# Mutating a minibinder against a bacterial hemerythrin-like domain-containing protein

The starting design is a 90-residue minibinder that rests its second and third helices against a helical surface of its target, a bacterial hemerythrin-like domain-containing protein.

Target sequence: MNMIDSIEGRHAEMLQIISDLRAMMTMQQLKILPTAKTAHQLICELSDKMKAHIADQDAGIYPDLLVHEDAKLKSMAWGFINGQKPMRSQFDAYHQKWLKECDFNFTEEFLSDTHELFKMIEERIERETKVLVPTLRSAGMYEQSIAAH

Starting design: MSEREREKEELRKKLRPIVEEMKVGLIEHLSKMKGVSDKTKSDILDLFDDILEIVMEYLVRKGVPVKEARKIFEKLLKDFAAHVDFLYGN

Computed backbone of the complex, before any changes:
């Protein structure tokens, strides 16, 4: 529907995948090959959704904020953009280490790295929920205008 | 490649030199700042580089004329440099 609804919808999708993945993140379960393949598929989906989410923000929300007259909105955009490079680096490193070869050799280190990946995504979602979205709403951006009253 | 995509690529080629001018402008600004480490200056430049790419692609998609795009980039540099000055007490 509107840009804010899209952000929140993407948040819900990514958090659901994380929840499903957490249910299978044990060494005992990951030794079961169908479970390991499902985990691999869901992690790839999560990564693709997060990358698409950032790309959508770069294409829509951030340019609108970056050219806005309000310096506070620009500052917020600069902060969120600044955080994206380490996130991309972490996704790329994780993909190379665990996903590229499709070998399903999931170890204790995989579990540790995967929980760090979840933490990074959840922390970004929380910052967007607590800072980005309320600021956009307070500025009246991307909502239908009822201000004619 | 469609005509619309061709037009966007032509605009991108025209905007790229302007983007490079803005990068040079920030480099010159940072060189005059005191009490800021080389690491911090590098981080500031990396952020600005990301910002410039985001804005350039936006202006290309909108089909903004080069003369108007230049004004937007110049204001972006001015505002960003002022913000950096504020953060680092310059």
């Amino acid at each position: 529907m509107n840009m804010i609804d899209s952000i929140e919808g993407r948040h819900a999708e990514m958090l659901q995948i994380i929840s499903d993945l957490r249910a299978m993140m044990t060494m005992q379960q990951l030794k079961i090959l169908p479970t390991a393949k499902t985990a691999h598929q869901l992690i790839c989906e999560l990564s693709d959704k997060m990358k698409a989410h950032i790309a959508d923000q770069d294409a829509g929300i951030y340019p609108d904020l970056l050219v806005h007259e309000d310096a506070k909105l620009k500052s917020m955009a600069w902060g969120f953009i600044n955080g994206q490079k380490p996130m991309r680096s972490q996704f790329d490193a994780y993909h190379q280490k665990w996903l590229k070869e499709c070998d399903f050799n999931f170890t204790e280190e995989f579990l540790s790295d995967t929980h760090e990946l979840f933490k990074m995504i959840e922390e970004r979602i929380e910052r967007e929920t607590k800072v980005l979205v309320p600021t956009l709403r307070s500025a009246g951006m991307y909502e239908q205008s009822i201000a004619a009253h | 490649m469609s005509e619309r995509e061709r037009e966007k690529e032509e605009l991108r080629k025209k905007l790229r030199p302007i983007v490079e001018e803005m990068k040079v402008g920030l480099i010159e600004h940072l060189s005059k700042m005191k009490g800021v480490s080389d690491k911090t200056k590098s981080d500031i430049l990396d952020l600005f580089d990301d910002i410039l790419e985001i804005v350039m692609e936006y202006l290309v998609r909108k089909g903004v004329p080069v003369k108007e795009a230049r004004k937007i980039f110049e204001k972006l540099l001015k505002d960003f440099a002022a913000h950096v000055d504020f953060l680092y007490g310059n």

On binder helix 2, Leu47, Ile51, Ile54, Val55 and Tyr58 cover a nonpolar patch formed by target Pro63, Leu66, Trp78 and Ile81. Helix 3 adds packing against target Trp78 and a salt bridge to target Lys74. All structures and outcomes here are computational predictions, not experimental measurements. Each round mutates the best binder so far, called the reference.

## Round 1: Ile51→Gln and Arg61→Lys

On helix 2, Ile51 touches target Leu66, Trp78 and Ile81, while Arg61 hydrogen-bonds to the target backbone at Ala59. The pair of mutations is predicted to be damaging. Gln51 gains a hydrogen bond to Trp78 but leaves Ile81, and Lys61 makes no lasting contact; either loss could contribute.

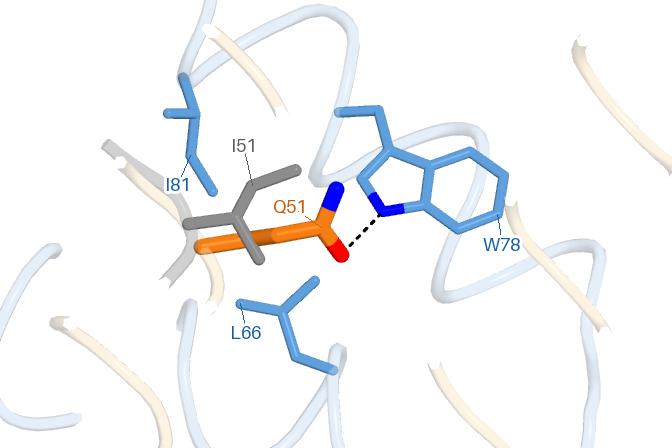
Ile51→Gln, with the old side chain gray, the new one orange, and target Leu66, Trp78 and Ile81 blue. These views use one predicted model apiece and draw its polar contacts as dashes; some don't hold up in repeat predictions, and the text doesn't count them.

## Round 2: Ile54→Leu and Leu76→Phe

Ile54 nestles among target Asp58, Pro63, Leu66 and Ile81; Leu76, on helix 3, only grazes Leu66. This variant greatly underperforms in silico. Although Phe76 reaches Leu66 and Trp78, Leu54 loses Pro63 and binder Leu47 loses Ile81, suggesting that the new shapes unsettle helix 2.

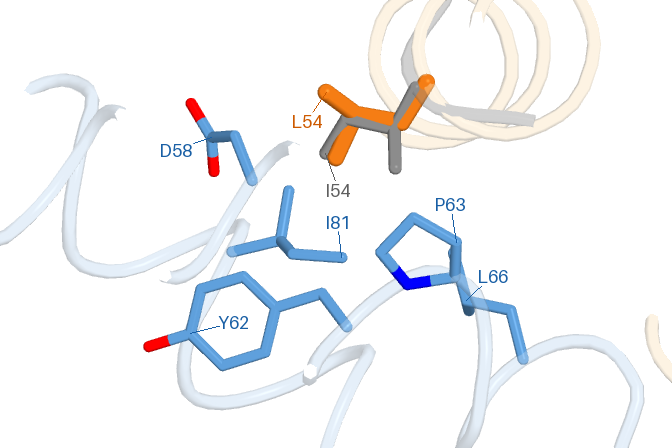
Ile54→Leu among target Asp58, Tyr62, Pro63, Leu66 and Ile81.

## Round 3: Val55→Pro

Val55 rests against target Leu66. Proline here is predicted to be severely damaging. That contact survives, but binder Leu47 slips off target Ile81. Lacking a backbone amide hydrogen, proline probably distorts helix 2.

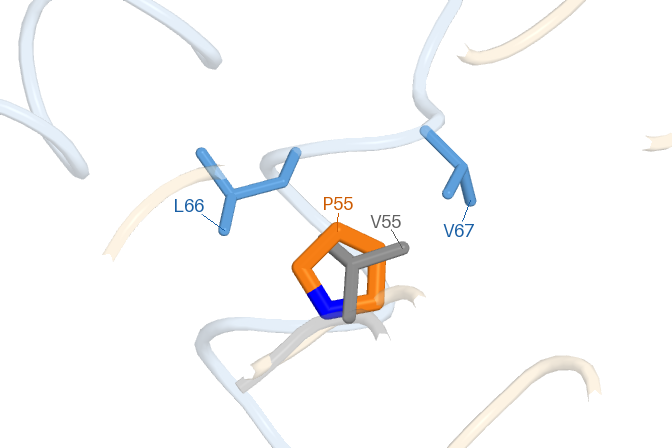
Val55→Pro beside target Leu66 and Val67.

## Round 4: Met22→Gln

Met22 lies on helix 1, with no persistent target contact. The glutamine variant outperforms in silico and becomes the reference. Gln22 also stays off the target, so contacts do not explain the gain.

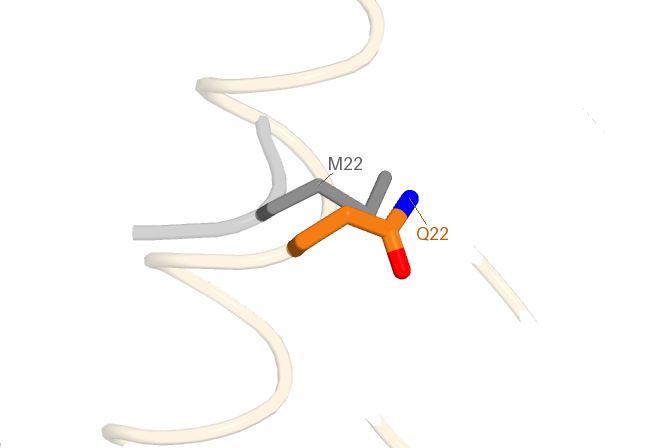
Met22→Gln, with no target residue near enough to draw.

## Round 5: Leu47→Ala and Asp50→Glu

On helix 2, Leu47 lies against target Ile81 and Asn82, and Asp50 pairs with target Lys85. The mutations are predicted to be tolerated, without gain, and are not kept. Ala47 only brushes Asn82, while Glu50 reaches Ile81 and pairs with target Arg88, perhaps compensating for the lost packing.

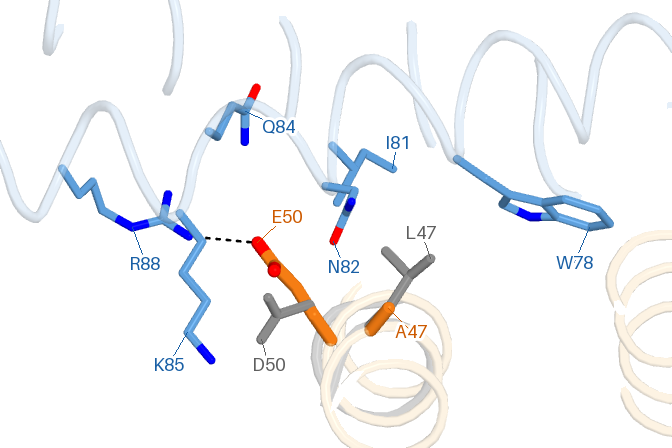
Leu47→Ala and Asp50→Glu near target Ile81, Asn82, Lys85 and Arg88.

## Round 6: Asp46→Glu and Asp79→Ala

Asp46, on helix 2, has a backbone hydrogen bond with target Lys85; Asp79, on helix 3, forms the salt bridge to target Lys74. In silico the variant roughly matches the reference, which stays. Glu46 pairs with Lys85 and Ala79 touches target Lys74 and Trp78, so one salt bridge may offset the other.

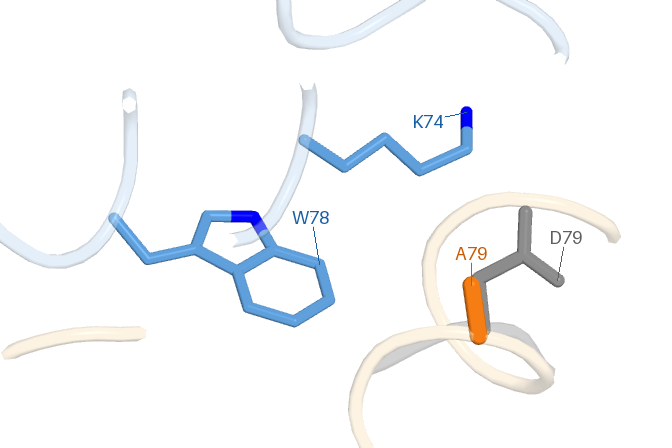
Asp79→Ala beside target Lys74 and Trp78.

## Round 7: Leu47→His and Ile54→Val

Leu47 and Ile54 both contact target Ile81, among other neighbours. Replacing them is predicted to be highly damaging. His47 hydrogen-bonds to the backbone of target Trp78, and Val54 retains target Pro63 and Leu66, but neither reaches Ile81. Uncovering that nonpolar side chain is a plausible cost.

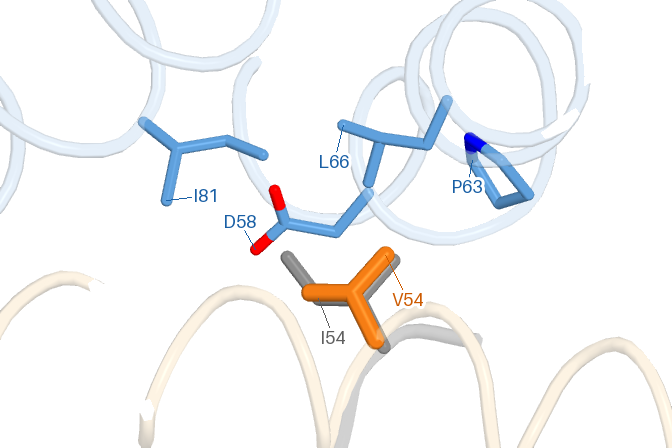
Ile54→Val among target Asp58, Pro63, Leu66 and Ile81.

## Round 8: Lys39→Glu and Leu76→Gln

Lys39, on helix 2, has no stable target partner, and Leu76 merely skims target Leu66 and Trp78. The combination is predicted to be advantageous, and both mutations enter the reference. Gln76 hydrogen-bonds to the Leu66 backbone, binder Ile54 gains target Tyr62, and Glu39 remains unengaged. The new bond is a likely contributor, though neither mutation is tested alone.

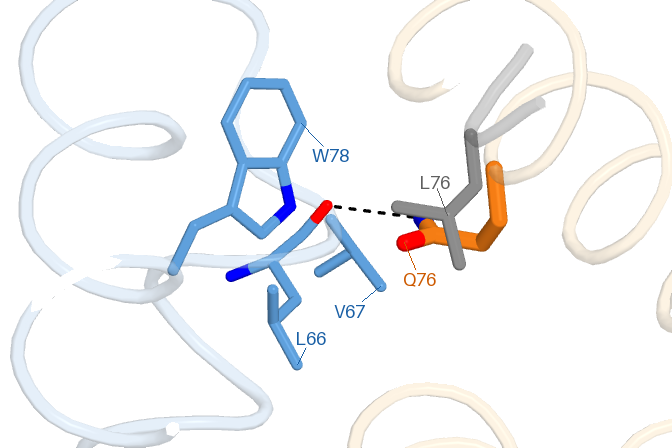
Leu76→Gln near target Leu66, Val67 and Trp78.

## Round 9: Gln76→Val and Asp79→Glu

Gln76 holds that backbone bond, while Asp79 contacts target Lys74 and Trp78. In silico, the variant underperforms by a wide margin. Val76 disengages, and Glu79 keeps the salt bridge but leaves Trp78. Valine's side chain cannot hydrogen-bond, which probably accounts for part of the drop.

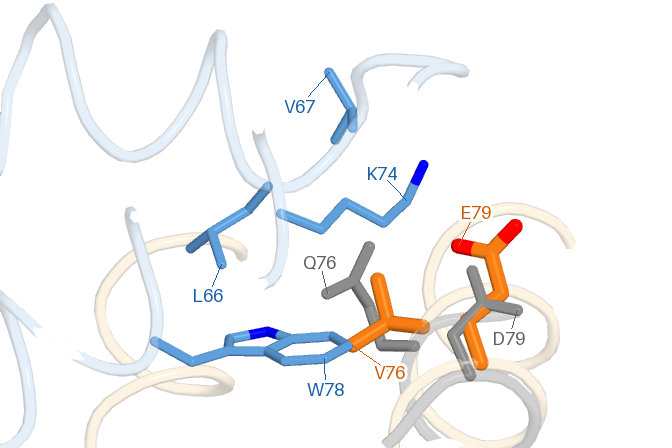
Gln76→Val and Asp79→Glu with target Leu66, Val67, Lys74 and Trp78.

## Round 10: Ile51→Ser

Ile51 now sits against target Leu66 and Trp78. Serine is predicted to be tolerated, leaving the reference unchanged. Ser51 hydrogen-bonds to Trp78, and binder His83 to target Ser75; these polar contacts may balance the lost packing.

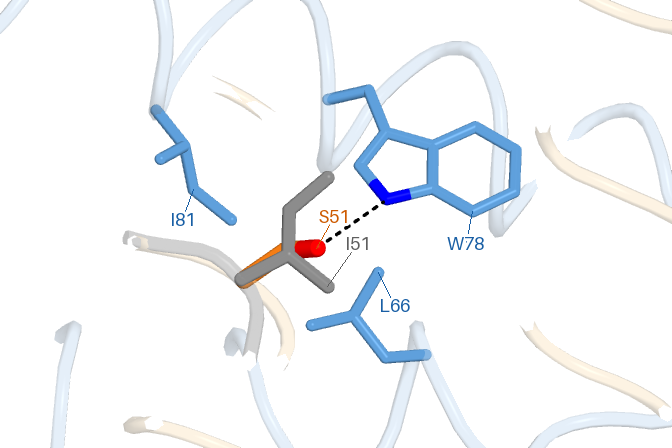
Ile51→Ser near target Leu66, Trp78 and Ile81.

## Round 11: Leu47→Asn and Tyr58→Trp

Leu47 contacts target Ile81 and Asn82; Tyr58 covers target Pro63 and hydrogen-bonds to target Asp64. The double mutant underperforms in silico. Asn47 keeps only Asn82, while Trp58 spans target Pro63 and Val67 without the hydrogen bond. Reduced cover of Ile81 may again matter.

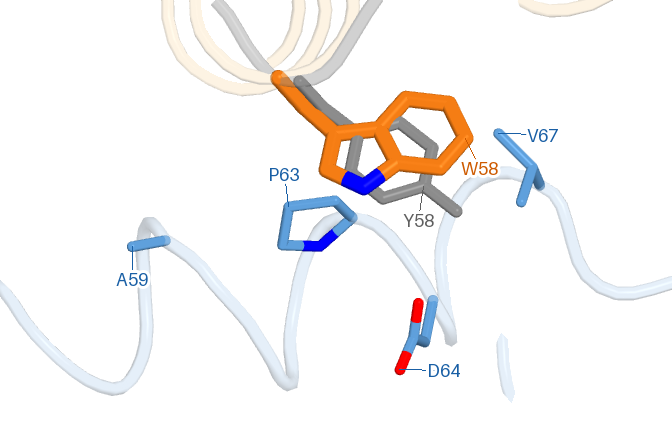
Tyr58→Trp beside target Ala59, Pro63, Asp64 and Val67.

## Round 12: Asp50→Arg and Phe80→Leu

Asp50 currently pairs with target Arg88, and Phe80, on helix 3, leans on target Trp78. Together the mutations are predicted to be advantageous, and both are carried forward. Despite the nearby positive charge of Arg88, Arg50 forms a salt bridge with target Asp58 and a hydrogen bond with target Gln84. Leu80 retains Trp78, and binder Asp43 pairs with target Lys85. The wider polar network may explain the gain, but Leu80 could also contribute.

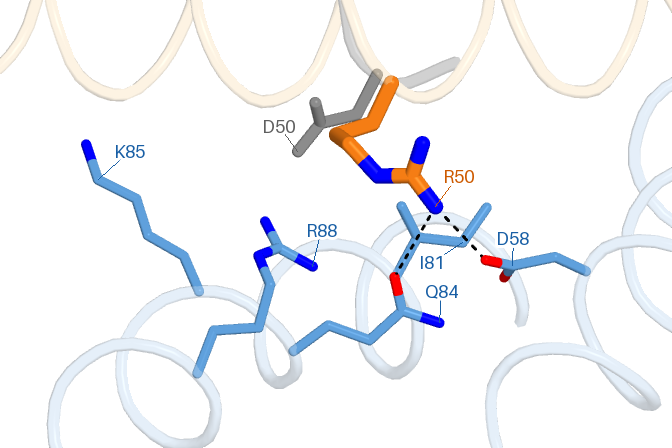
Asp50→Arg among target Asp58, Gln84, Lys85 and Arg88.

## Round 13: Asp43→Tyr and Tyr58→Val

Asp43 links helix 2 to target Lys85, and Tyr58 now covers target Pro63 and Val67. The predicted damage from replacing both is large. Tyr43 trades the salt bridge for packing and a hydrogen bond with target Asn82, and Val58 reaches only Pro63. Both ends of the helix's contact surface probably suffer.

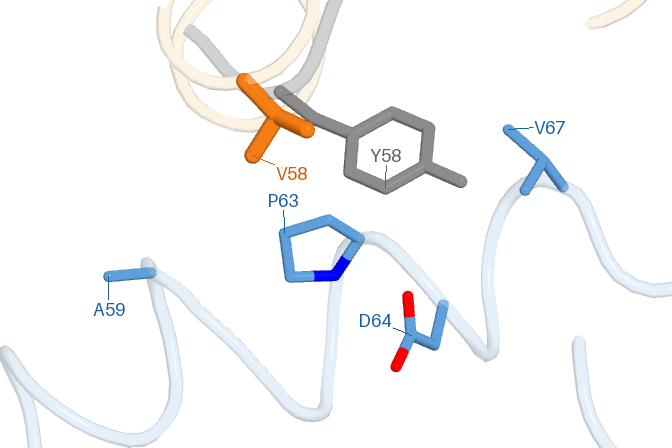
Tyr58→Val beside target Ala59, Pro63, Asp64 and Val67.

## Round 14: Ile51→Phe and His83→Trp

Ile51 touches target Leu66 and Trp78, and His83 meets Trp78 from helix 3. With the larger rings, the design underperforms badly in silico. Both still contact Trp78, while Phe51 exchanges Leu66 for target Ile81. Crowding around Trp78 is a possible cause.

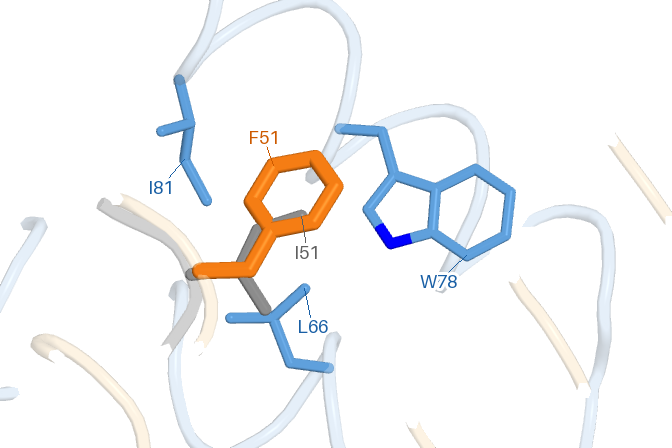
Ile51→Phe near target Leu66, Trp78 and Ile81.

## Round 15: Ile51→Val and Arg61→Gln

Ile51 spans target Leu66 and Trp78, and Arg61 bonds to the backbone of target Ala59. The mutations are predicted to be about neutral and are not retained. Val51 keeps only Leu66 and Gln61 disengages, suggesting that the lost contacts are dispensable.

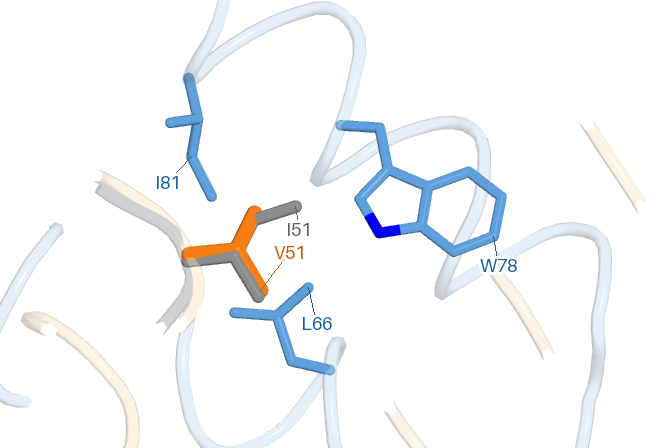
Ile51→Val near target Leu66, Trp78 and Ile81.

## Round 16: Ile51→Ala and Asp79→Val

Ile51 and Asp79 both touch target Trp78, and Asp79 also pairs with target Lys74. This combination is predicted to be damaging. Ala51 reaches only target Leu66; Val79 preserves the packing but not the salt bridge. Similar losses are tolerated in rounds 6 and 15, so the cost may come from combining them.

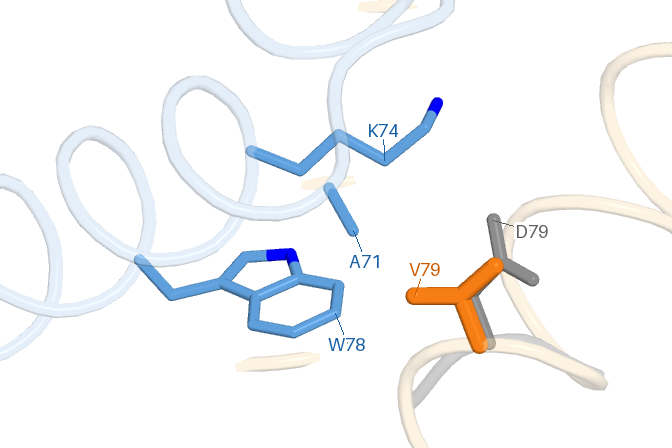
Asp79→Val beside target Ala71, Lys74 and Trp78.

## Round 17: Arg50→Gln and Tyr58→His

Arg50 engages target Asp58 and Gln84, while Tyr58 lies over target Pro63 and Val67. The variant underperforms the reference in silico. His58 keeps both contacts, and Gln50 touches target Ile81 and hydrogen-bonds to target Arg88. The salt bridges of binder Arg50 and Asp43 disappear, a likely source of the decline.

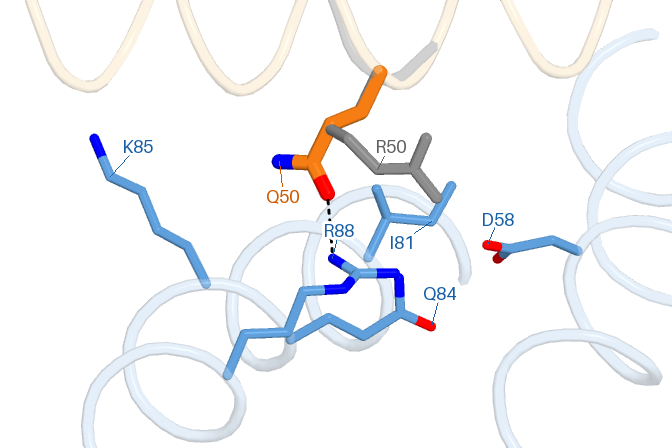
Arg50→Gln among target Asp58, Ile81, Gln84 and Arg88.

## The final design and what the predictions favor

The best design comes from round 12 and carries Met22→Gln, Lys39→Glu, Asp50→Arg, Leu76→Gln and Phe80→Leu. It far outperforms the starting design in silico, with a confidently predicted interface.

Final design: MSEREREKEELRKKLRPIVEEQKVGLIEHLSKMKGVSDETKSDILDLFDRILEIVMEYLVRKGVPVKEARKIFEKQLKDLAAHVDFLYGN

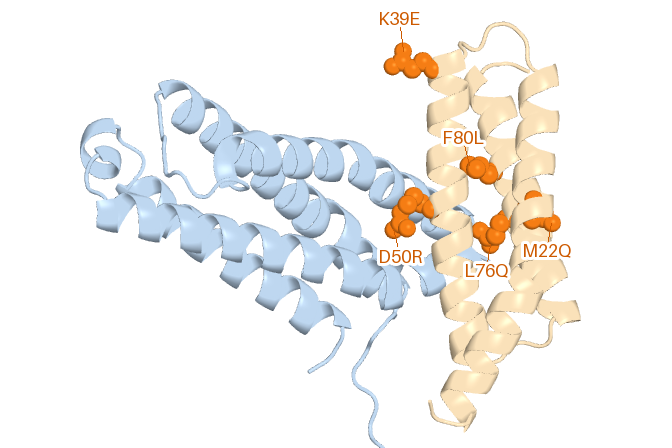
The final complex, with the target pale blue, the binder pale orange and the mutated side chains as orange spheres.

The predictions favor a nonpolar ridge on binder helix 2: leucine at 47 and isoleucine at 54 over target Ile81, valine at 55 against target Leu66, and tyrosine at 58 across target Pro63 and Val67. Binder Leu80 and His83 flank target Trp78, while position 51 accepts isoleucine, valine or serine.

Around this core, they favor polar partners: Arg50 for target Asp58 and Gln84, Gln76 for the backbone of target Leu66, and acidic residues at 43, 46 and 79 for target Lys85 and Lys74. They disfavor proline at 55 and, judging from paired mutations only, reshaping Ile54, shrinking Tyr58 to valine, removing the Gln76 amide, or placing bulky rings at both 51 and 83.